# Fitting a helical minibinder to a surface of loops

A binding site made mostly of loops poses a mixed chemical problem. Nonpolar side chains lie beside charged ones and exposed backbone, so a binder must cover the greasy patches without depriving polar groups of their partners. The site considered here belongs to an NADH:ubiquinone oxidoreductase-like 20kDa subunit domain-containing protein from Sulfolobaceae.

Target sequence: MDYCEVLEKVLKSNVVWIEAQSCSGESVSILKSGCKALDEMFFQSSPFKIFSLMCAEKSGLEYLKDVLSQEDFILVIEGAIPKDERLCYVGDMTCNELIMRLSQKAKAIIAVGSCAVNGGIIRELGYMGVREFLGKPVYEVPGCPASDKMMIAMIYQALAGGKP

Starting minibinder, 64 residues: NHMLREVRRIVANRHEYFSPFEIRLARFYAIDLLAHTSDPARKREYKSNIRILREMYIEARENQ

A model of the two together, with the target as the first chain:
């Protein structure tokens, strides 16, 4: 299947993409693909949502309400999760609590990039991957950065159901 | 390099107040710098900066 055909199906699906402590900008690589489906996403409402936890410091309660209102979605996590939860907040909620709540609602969870898989280059600085944080298996796409083709293929596979 | 200057400025003035957002952005810059260097001396500097920025962030949240 052509990359842009798969991307189109992914962009029409309920995906919640969380940018935690990102090392490599995996979400940016998908948004720069040049596929026609991205043009349609800008002109039409799309269920595919990207939430940057870096920017959440300023957005507060409205950002948190928007993120927590998502239902029936695939959760994609880019970036590492701090072992010390005091290192990241969305309003008054830690990023760790937010990710935990989303993980309990999600139909499937995908860690993209080495930082999200195992902490990557910042593991020694007190960061961990998603599987370690959640204590359960998740889909994983390693790399620094992870390949956009591999990320899209994994999301598509998760939409079809199956175990990581 | 704007990212490096900002990281160094904030770390050098670590006892002054910076908002949690400013510190978090500097931490993002420092991690990006770490990801794109092979120079051991620069790696040591960036890791040190990240450790400092982590402590600064916690303090800024407590004083917010």
């Amino acid at each position: 299947m052509d990359y842009c055909e798969v991307l189109e199906k992914v962009l029409k699906s309920n995906v919640v993409w969380i940018e935690a402590q990102s090392c490599s900008g995996e979400s940016v690589s998908i948004l720069k693909s040049g596929c026609k489906a991205l043009d349609e996403m800008f002109f039409q409402s799309s269920p595919f949502k990207i939430f940057s936890l870096m920017c959440a410091e300023k957005s507060g309660l409205e950002y948190l309400k928007d993120v927590l209102s998502q239902e029936d979605f695939i959760l994609v996590i880019e970036g590492a999760i701090p072992k010390d939860e005091r290192l990241c907040y969305v309003g008054d909620m830690t990023c760790n609590e937010l990710i935990m709540r989303l993980s309990q609602k999600a139909k499937a969870i995908i860690a993209v990039g080495s930082c999200a898989v195992n902490g990557g280059i910042i593991r020694e600085l007190g960061y961990m991957g998603v599987r370690e944080f959640l204590g359960k298996p998740v889909y994983e796409v390693p790399g620094c950065p992870a390949s956009d083709k591999m990320m899209i293929a994994m999301i598509y596979q998760a939409l079809a159901g199956g175990k990581p | 390099n704007h990212m490096l200057r900002e990281v160094r400025r904030i770390v050098a003035n670590r006892h002054e107040y910076f908002s949690p957002f400013e510190i978090r952005l500097a931490r993002f810059y420092a991690i990006d710098l770490l990801a794109h260097t092979s120079d051991p001396a620069r790696k040591r500097e960036y890791k040190s900066n990240i450790r400092i920025l982590r402590e600064m962030y916690i303090e800024a949240r407590e004083n917010q």

Every structure and binding outcome below came from computational prediction rather than experiment. The binder met the target with helices 2 and 3. Each variant was made from, and compared with, the running best, which was initially the starting design.

## Around target Glu57 and Met54

Variant 1 combined Y57M and I58Y on helix 3. Binder Tyr57 had hydrogen-bonded to target Glu57 and the backbone of Tyr89 while packing on Leu87, and binder Ile58 had rested against target Arg86 and Leu87. The variant ranked far worse, with no reliable binding pose. Methionine lacks tyrosine's hydroxyl, and a ring at 58 may have crowded the site, but the two effects could not be separated.

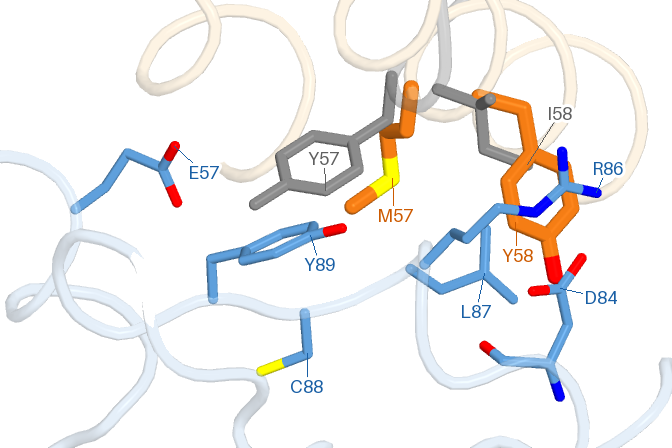
Y57M and I58Y overlaid on the earlier pose near target Glu57, Arg86, Leu87 and Tyr89, with old side chains gray, new ones orange and target residues blue. Dashes in these pictures mark polar contacts in a single prediction; only those that persist from model to model count as bonds in the text.

Variant 2 carried R24K, F28M and R61E. Both binder arginines had formed salt bridges with target Glu57 and hydrogen bonds to target backbone, while binder Phe28 had packed on target Met54. The result was a large predicted loss, and the complex could not be placed with confidence. Charge reversal at 61 was a plausible contributor, since it would set one carboxylate beside another.

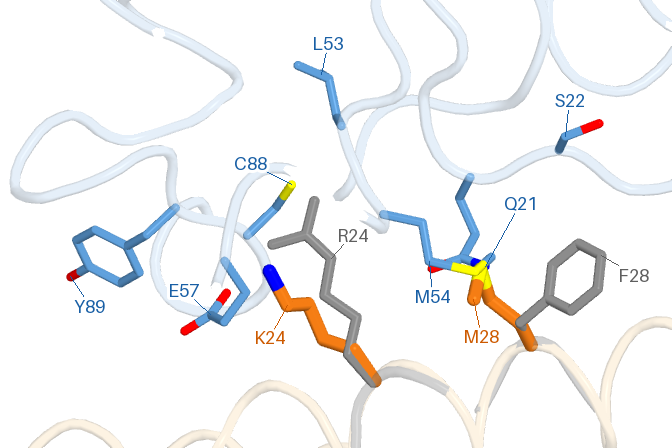
R24K and F28M overlaid on the earlier pose near target Leu53, Met54 and Glu57.

Variant 3, with R24P and F28W, replaced the binder arginine that reached target Leu53, Glu57 and Tyr89, along with the ring lying on target Met54. The pair was predicted to impair binding severely, and no dependable pose emerged. Proline may have distorted helix 2, or tryptophan may have needed more room than was available.

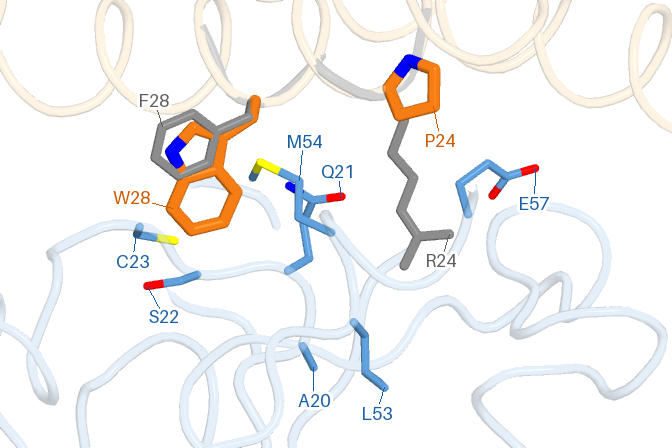
R24P and F28W overlaid on the earlier pose near target Gln21, Met54 and Glu57.

## The middle of helix 3

Variant 4 introduced N49D at a binder asparagine that had no persistent contact with the target. It ranked better and became the running best. Asp49 made no lasting contact either, although binder Tyr57 now also packed on target Arg86. The contacts did not explain the gain, which was presumably indirect.

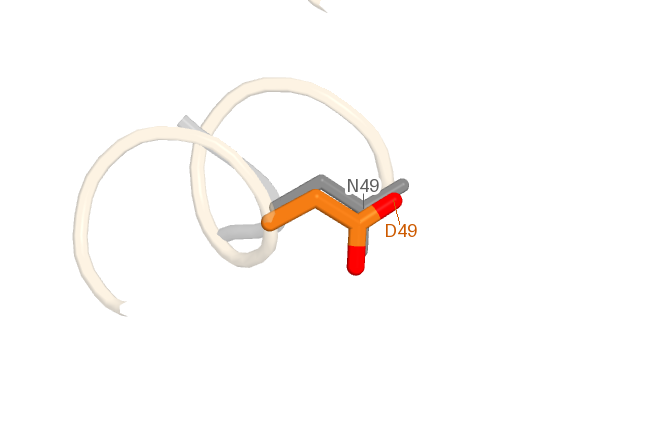
N49D, with no target residue near enough to be drawn.

In variant 5, I50M exchanged the binder isoleucine that packed on target Leu125. The ranking was essentially unchanged, and Ile50 was kept. Met50 lay against the same leucine, while binder Arg51 lost touch with it. This contact apparently accepted either a branched or a flexible nonpolar chain.

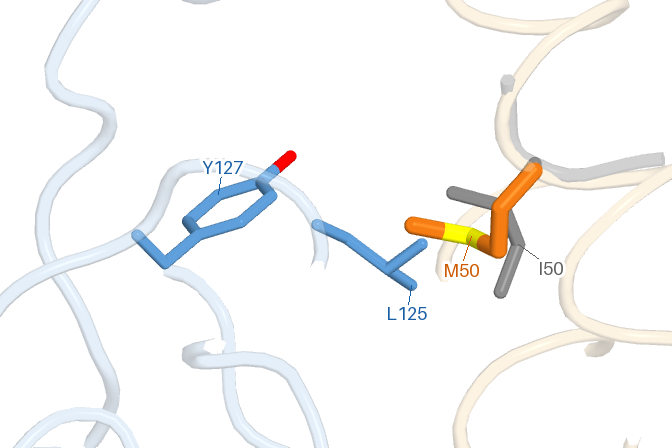
I50M beside target Leu125 and Tyr127.

## Side chains facing target Glu57 and Arg86

Variant 6 contained only Y57S. In the running best, binder Tyr57 hydrogen-bonded to target Glu57 and packed on Arg86, Leu87 and Tyr89. The variant was expected to be a much weaker binder and had no credible pose. Serine retains a hydroxyl but has neither the reach nor the surface of the ring, suggesting that a hydroxyl alone was insufficient.

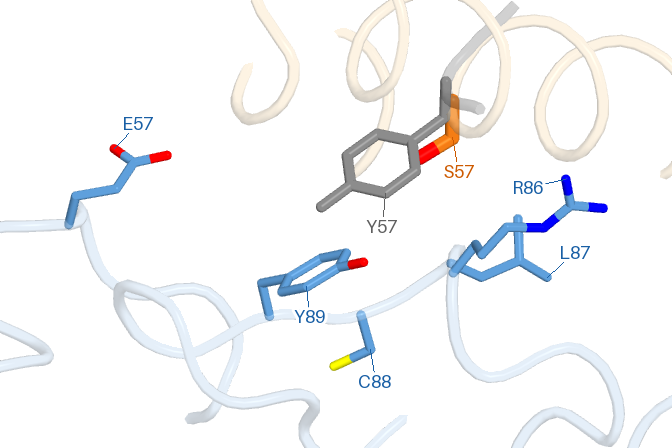
Y57S near target Glu57, Arg86, Leu87 and Tyr89.

Variant 7 replaced the same tyrosine, which spanned target Glu57 and the stretch from Arg86 to Tyr89, through Y57R. It ranked far worse, and its placement was uncertain. Arginine is long and could in principle pair with the glutamate. Its failure to substitute suggested that the site favored a rigid aromatic ring with a polar tip.

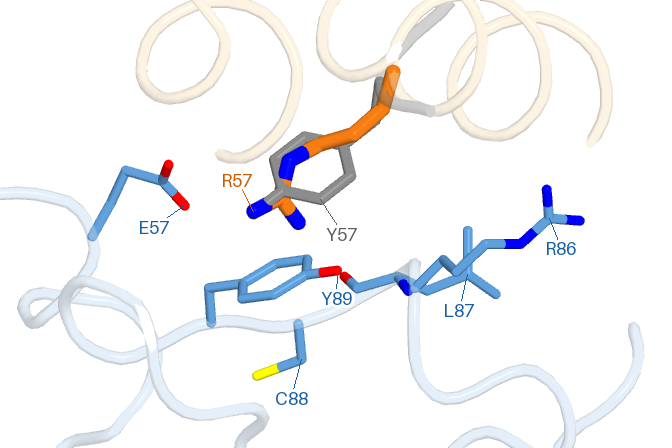
Y57R overlaid on the earlier pose near target Glu57, Arg86, Leu87 and Tyr89.

Variant 8 paired F21Y with R24S. Binder Phe21 had packed on target Glu57 and Lys58, and binder Arg24 had linked Glu57 with the backbone of target Leu53 and Tyr89. A large loss was predicted, with no well-defined complex. Adding a hydroxyl at 21 was the milder change, so the space left by a short serine at 24 seemed the likelier cause.

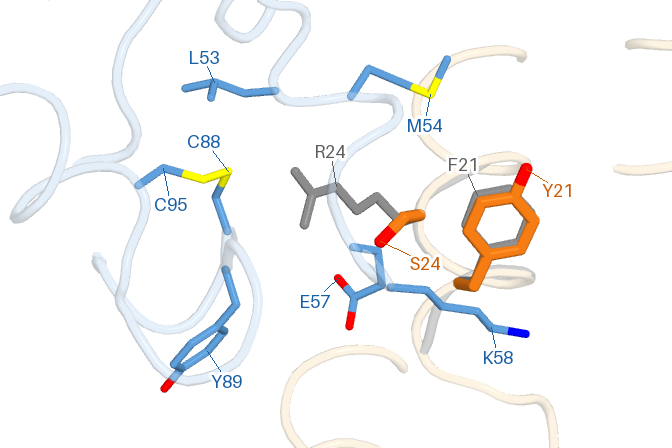
F21Y and R24S overlaid on the earlier pose near target Leu53, Glu57, Lys58 and Tyr89.

Variant 9 brought together R24A, Y57R and R61S, at binder positions that had all made polar contacts with target Glu57. It ranked far below the running best and gave no trustworthy pose. Because Y57R alone had already done as much, the variant revealed little about either arginine.

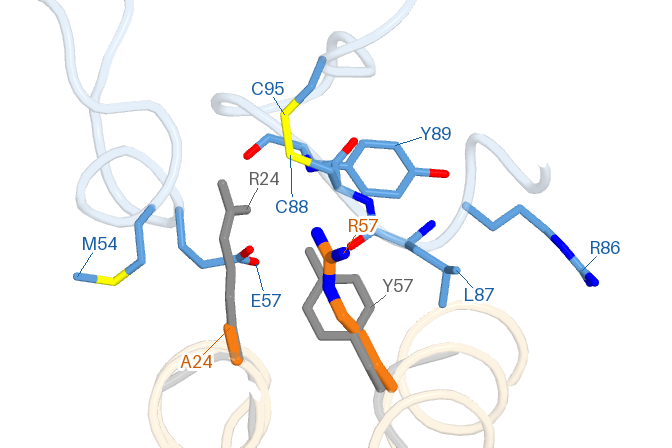
R24A and Y57R overlaid on the earlier pose near target Met54, Glu57, Leu87 and Tyr89.

Variant 10 combined R24Y, removing a salt bridge to target Glu57, with L34I, at the binder leucine that touched target Ile121. These mutations were predicted to impair binding greatly, leaving the pose unresolved. A stiff ring may have fitted poorly where a flexible chain had lain, although the altered branching at 34 could also have contributed.

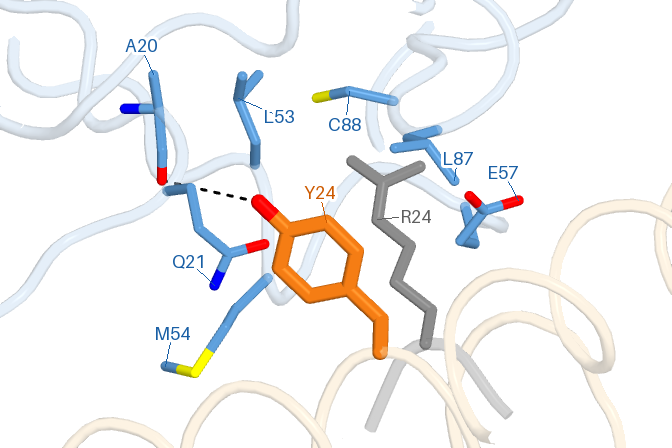
R24Y near target Gln21, Leu53, Met54 and Glu57.

Variant 11 made the single mutation E62V near the end of helix 3, where binder Glu62 formed a salt bridge with target Arg86. The predicted loss was large, and no convincing pose remained. Valine cannot pair with arginine and is also a poorer helix former, so either property might have mattered at this edge of the interface.

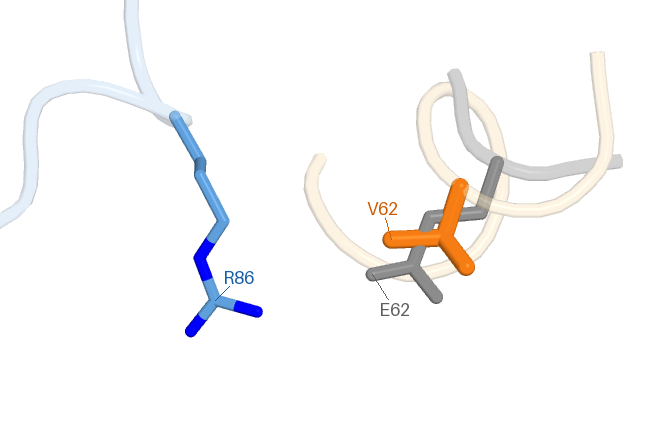
E62V overlaid on the earlier pose beside target Arg86.

## Helix 2 and the neighboring contacts

Variant 12 carried F28N and D49N. Binder Phe28 had packed on target Met54, whereas Asp49 had no regular partner on the target. The variant ranked far better and became the running best. Asn28 hydrogen-bonded to target Glu19, Gln21 and Ser24 and packed on Cys23, while Asn49 stayed clear of the target.

Since D49N restored the original residue, this design differed from the start by F28N alone, which isolated its benefit. A small amide probably satisfied polar groups that the phenyl ring could only cover.

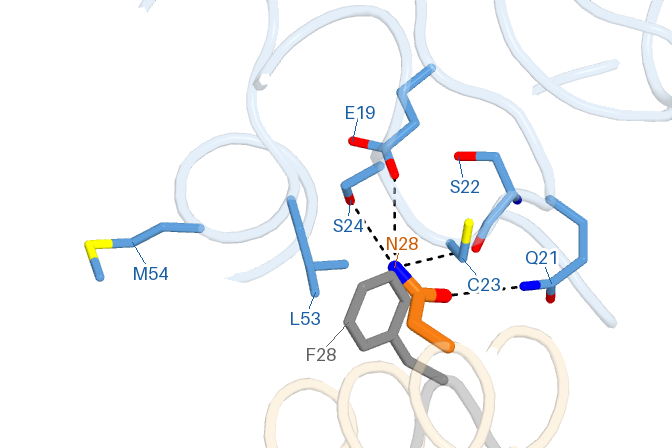
F28N among target Glu19, Gln21, Cys23, Ser24 and Met54.

Variant 13 introduced R24Q, L25R and Y57I. Binder Arg24 now bonded to the backbone of target Glu19, Ala20 and Tyr89 as well as pairing with Glu57. Binder Leu25 grazed target Leu53, and Tyr57 retained its hydrogen bond to Glu57 and its packing on Leu87 and Tyr89. The variant ranked worse.

Gln24 only brushed target Glu57 and Leu87, Arg25 found no steady partner, and Ile57 packed on Leu87 alone. Binder Arg61 shifted its backbone hydrogen bond from target Gly91 to Arg86. Thinner contact around target Glu57 probably accounted for the loss.

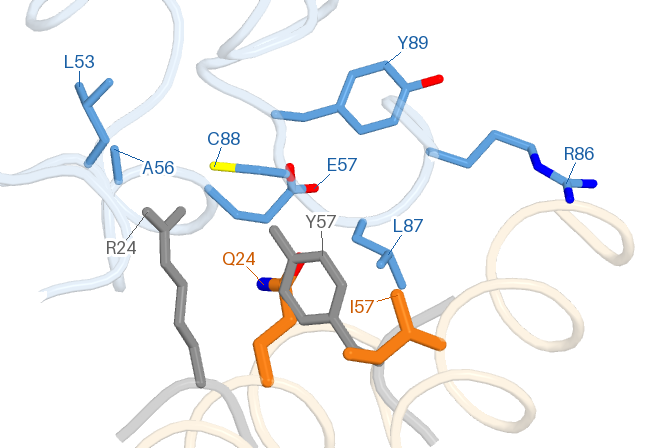
R24Q and Y57I near target Leu53, Glu57, Leu87 and Tyr89.

Variant 14 paired R27Y with R61L. Binder Arg27 had hydrogen-bonded to target Gln21 and the backbone of Leu87, while binder Arg61 had engaged target Glu57, Tyr89 and Gly91. It was expected to be a far weaker binder and could not be positioned reliably. Neither replacement could reproduce an arginine's charge and spread of hydrogen bonds, but their separate costs were unknown.

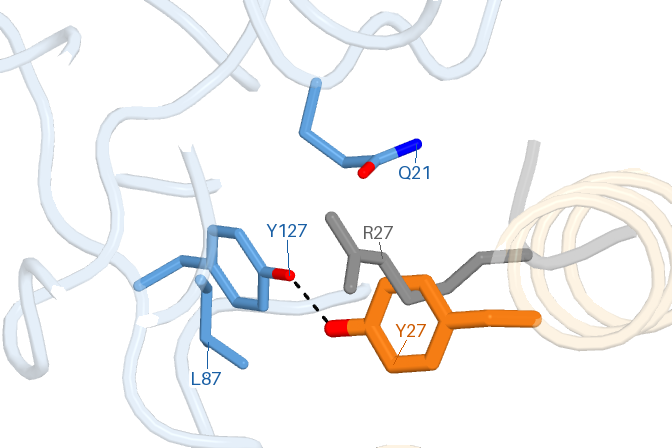
R27Y near target Gln21, Leu87 and Tyr127.

In variant 15, R24Y and R61I replaced both binder arginines that paired with target Glu57. The outcome was a large predicted loss, without a settled pose. The glutamate would have been left with neither of its positive partners, and the ring at 24 may again have been awkward to accommodate.

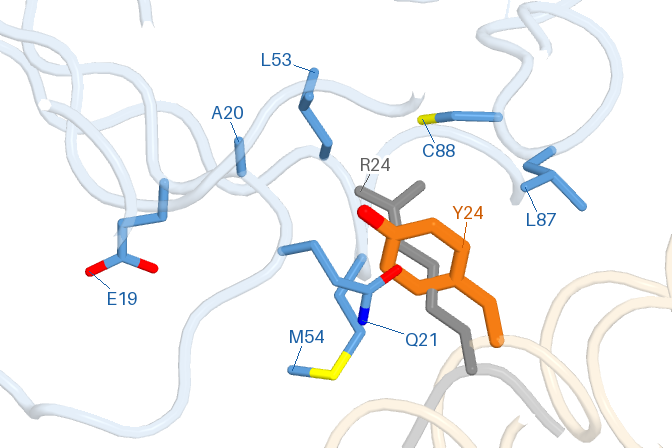
R24Y near target Glu19, Ala20, Leu53 and Met54.

Variant 16 combined P20K, R51S and I58V. Binder Pro20 and Arg51 had made only glancing contact with target Glu57 and Leu125, respectively, and binder Ile58 had packed on target Arg86 and Leu87. It ranked far worse, although a pose was still predicted.

Lys20 and Ser51 made no sustained contacts, and Val58 reached Arg86 but not Leu87. Binder Asn28 and Tyr57 picked up packing on target Leu53 and Cys88, respectively, but Phe21 lost target Lys58, and Arg61 lost target Tyr89 and Gly91. These scattered changes suggested that the binder had shifted, though no single mutation could be blamed.

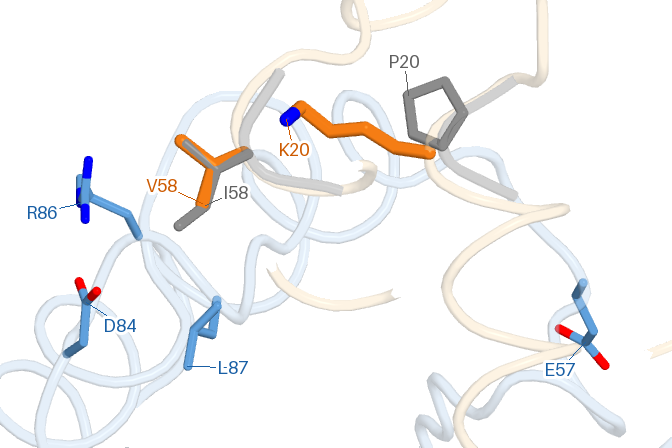
P20K and I58V near target Glu57, Arg86 and Leu87.

## Across the two helices

Variant 17 carried R24M, H36R and R54Q. Binder Arg24 had supplied backbone hydrogen bonds and a salt bridge to target Glu57, and His36 had no stable target contact. Binder Arg54 had packed on target Leu87 and bonded to the backbone of Leu125. The combination was predicted to improve binding and became the running best.

Met24 packed on target Met54, Cys55 and Glu57, Gln54 preserved the contacts of Arg54, and Arg36 remained away from the target. Binder Tyr57 added packing on target Cys88. The salt bridge from position 24 was therefore dispensable in this setting, perhaps because methionine filled the space while Arg61 still paired with Glu57. The gain could be credited only to the three mutations together.

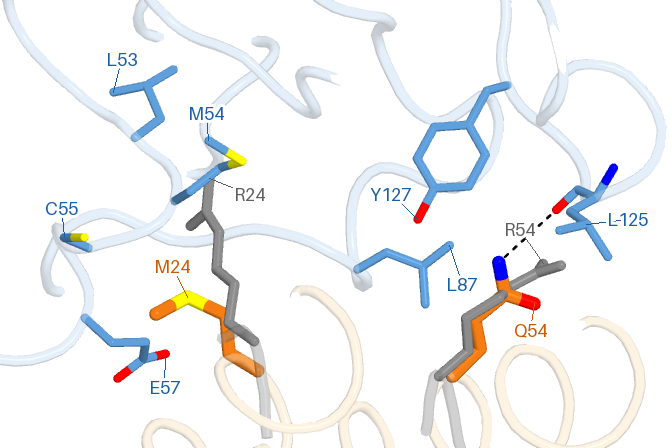
R24M and R54Q near target Met54, Cys55, Glu57, Leu87 and Leu125.

Variant 18 paired F21Y with N28T. Binder Phe21 lay against target Glu57 and Lys58, while Asn28 now hydrogen-bonded to target Gln21 and the backbone of Met54, on which it also packed. The variant ranked about level with the running best and was not adopted.

Tyr21 kept the same partners, and Thr28 retained the Gln21 bond and Met54 packing without the backbone bond. Binder Met24 traded target Glu57 for Cys88, and Arg27 gained packing on target Leu87. Both positions seemed to tolerate a chemically similar residue.

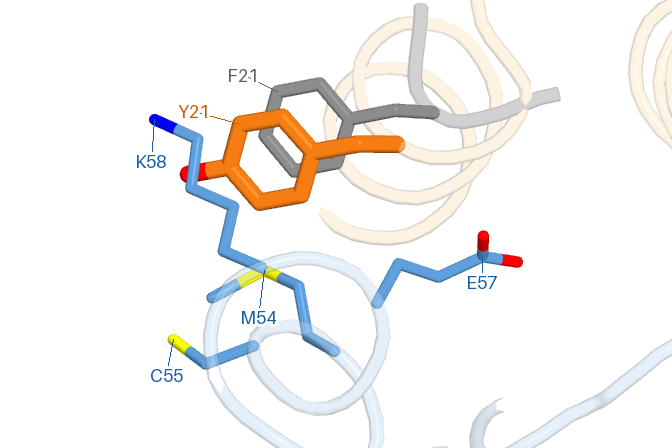
F21Y near target Met54, Cys55, Glu57 and Lys58.

## The interface as a whole

The best design was variant 17, which differed from the start by R24M, F28N, H36R and R54Q. It ranked far better than the starting design, and its interface was predicted with confidence.

Final sequence: NHMLREVRRIVANRHEYFSPFEIMLARNYAIDLLARTSDPARKREYKSNIRILQEMYIEARENQ

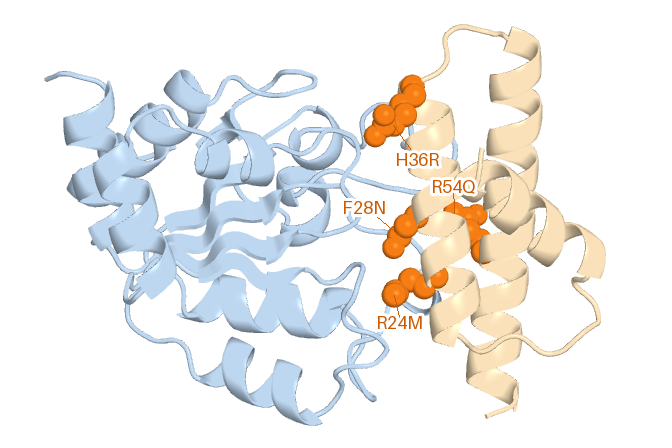
The final complex, with the target pale blue, the binder pale orange and side chains that differ from the start shown as orange spheres.

The predictions favored a small polar side chain at binder position 28, able to hydrogen-bond to target Gln21, and tyrosine at 57, joining target Glu57 to the stretch from Arg86 to Tyr89. They also favored glutamate at 62 opposite target Arg86. Each preference was supported by designs differing at a single position.

Evidence from combined mutations favored keeping Arg61 beside target Glu57, Arg27 at the backbone of target Leu87, and Ile58 against that leucine. Position 24 accommodated arginine or methionine, both long and flexible, whereas variants with lysine or glutamine there lost ground alongside other mutations. On the other flank, binder Ile31, Leu34 and Ile50 covered target Ile122, Ile121 and Leu125, respectively, and Lys47 paired with target Glu124. Positions 21, 50 and 54 appeared to allow substitutes that preserved their contacts.

The predictions weighed against removing the ring at 57, the acid at 62 or the charge at 61, against a bulky nonpolar ring at 28, and, less certainly, against short, aromatic or helix-breaking residues at 24.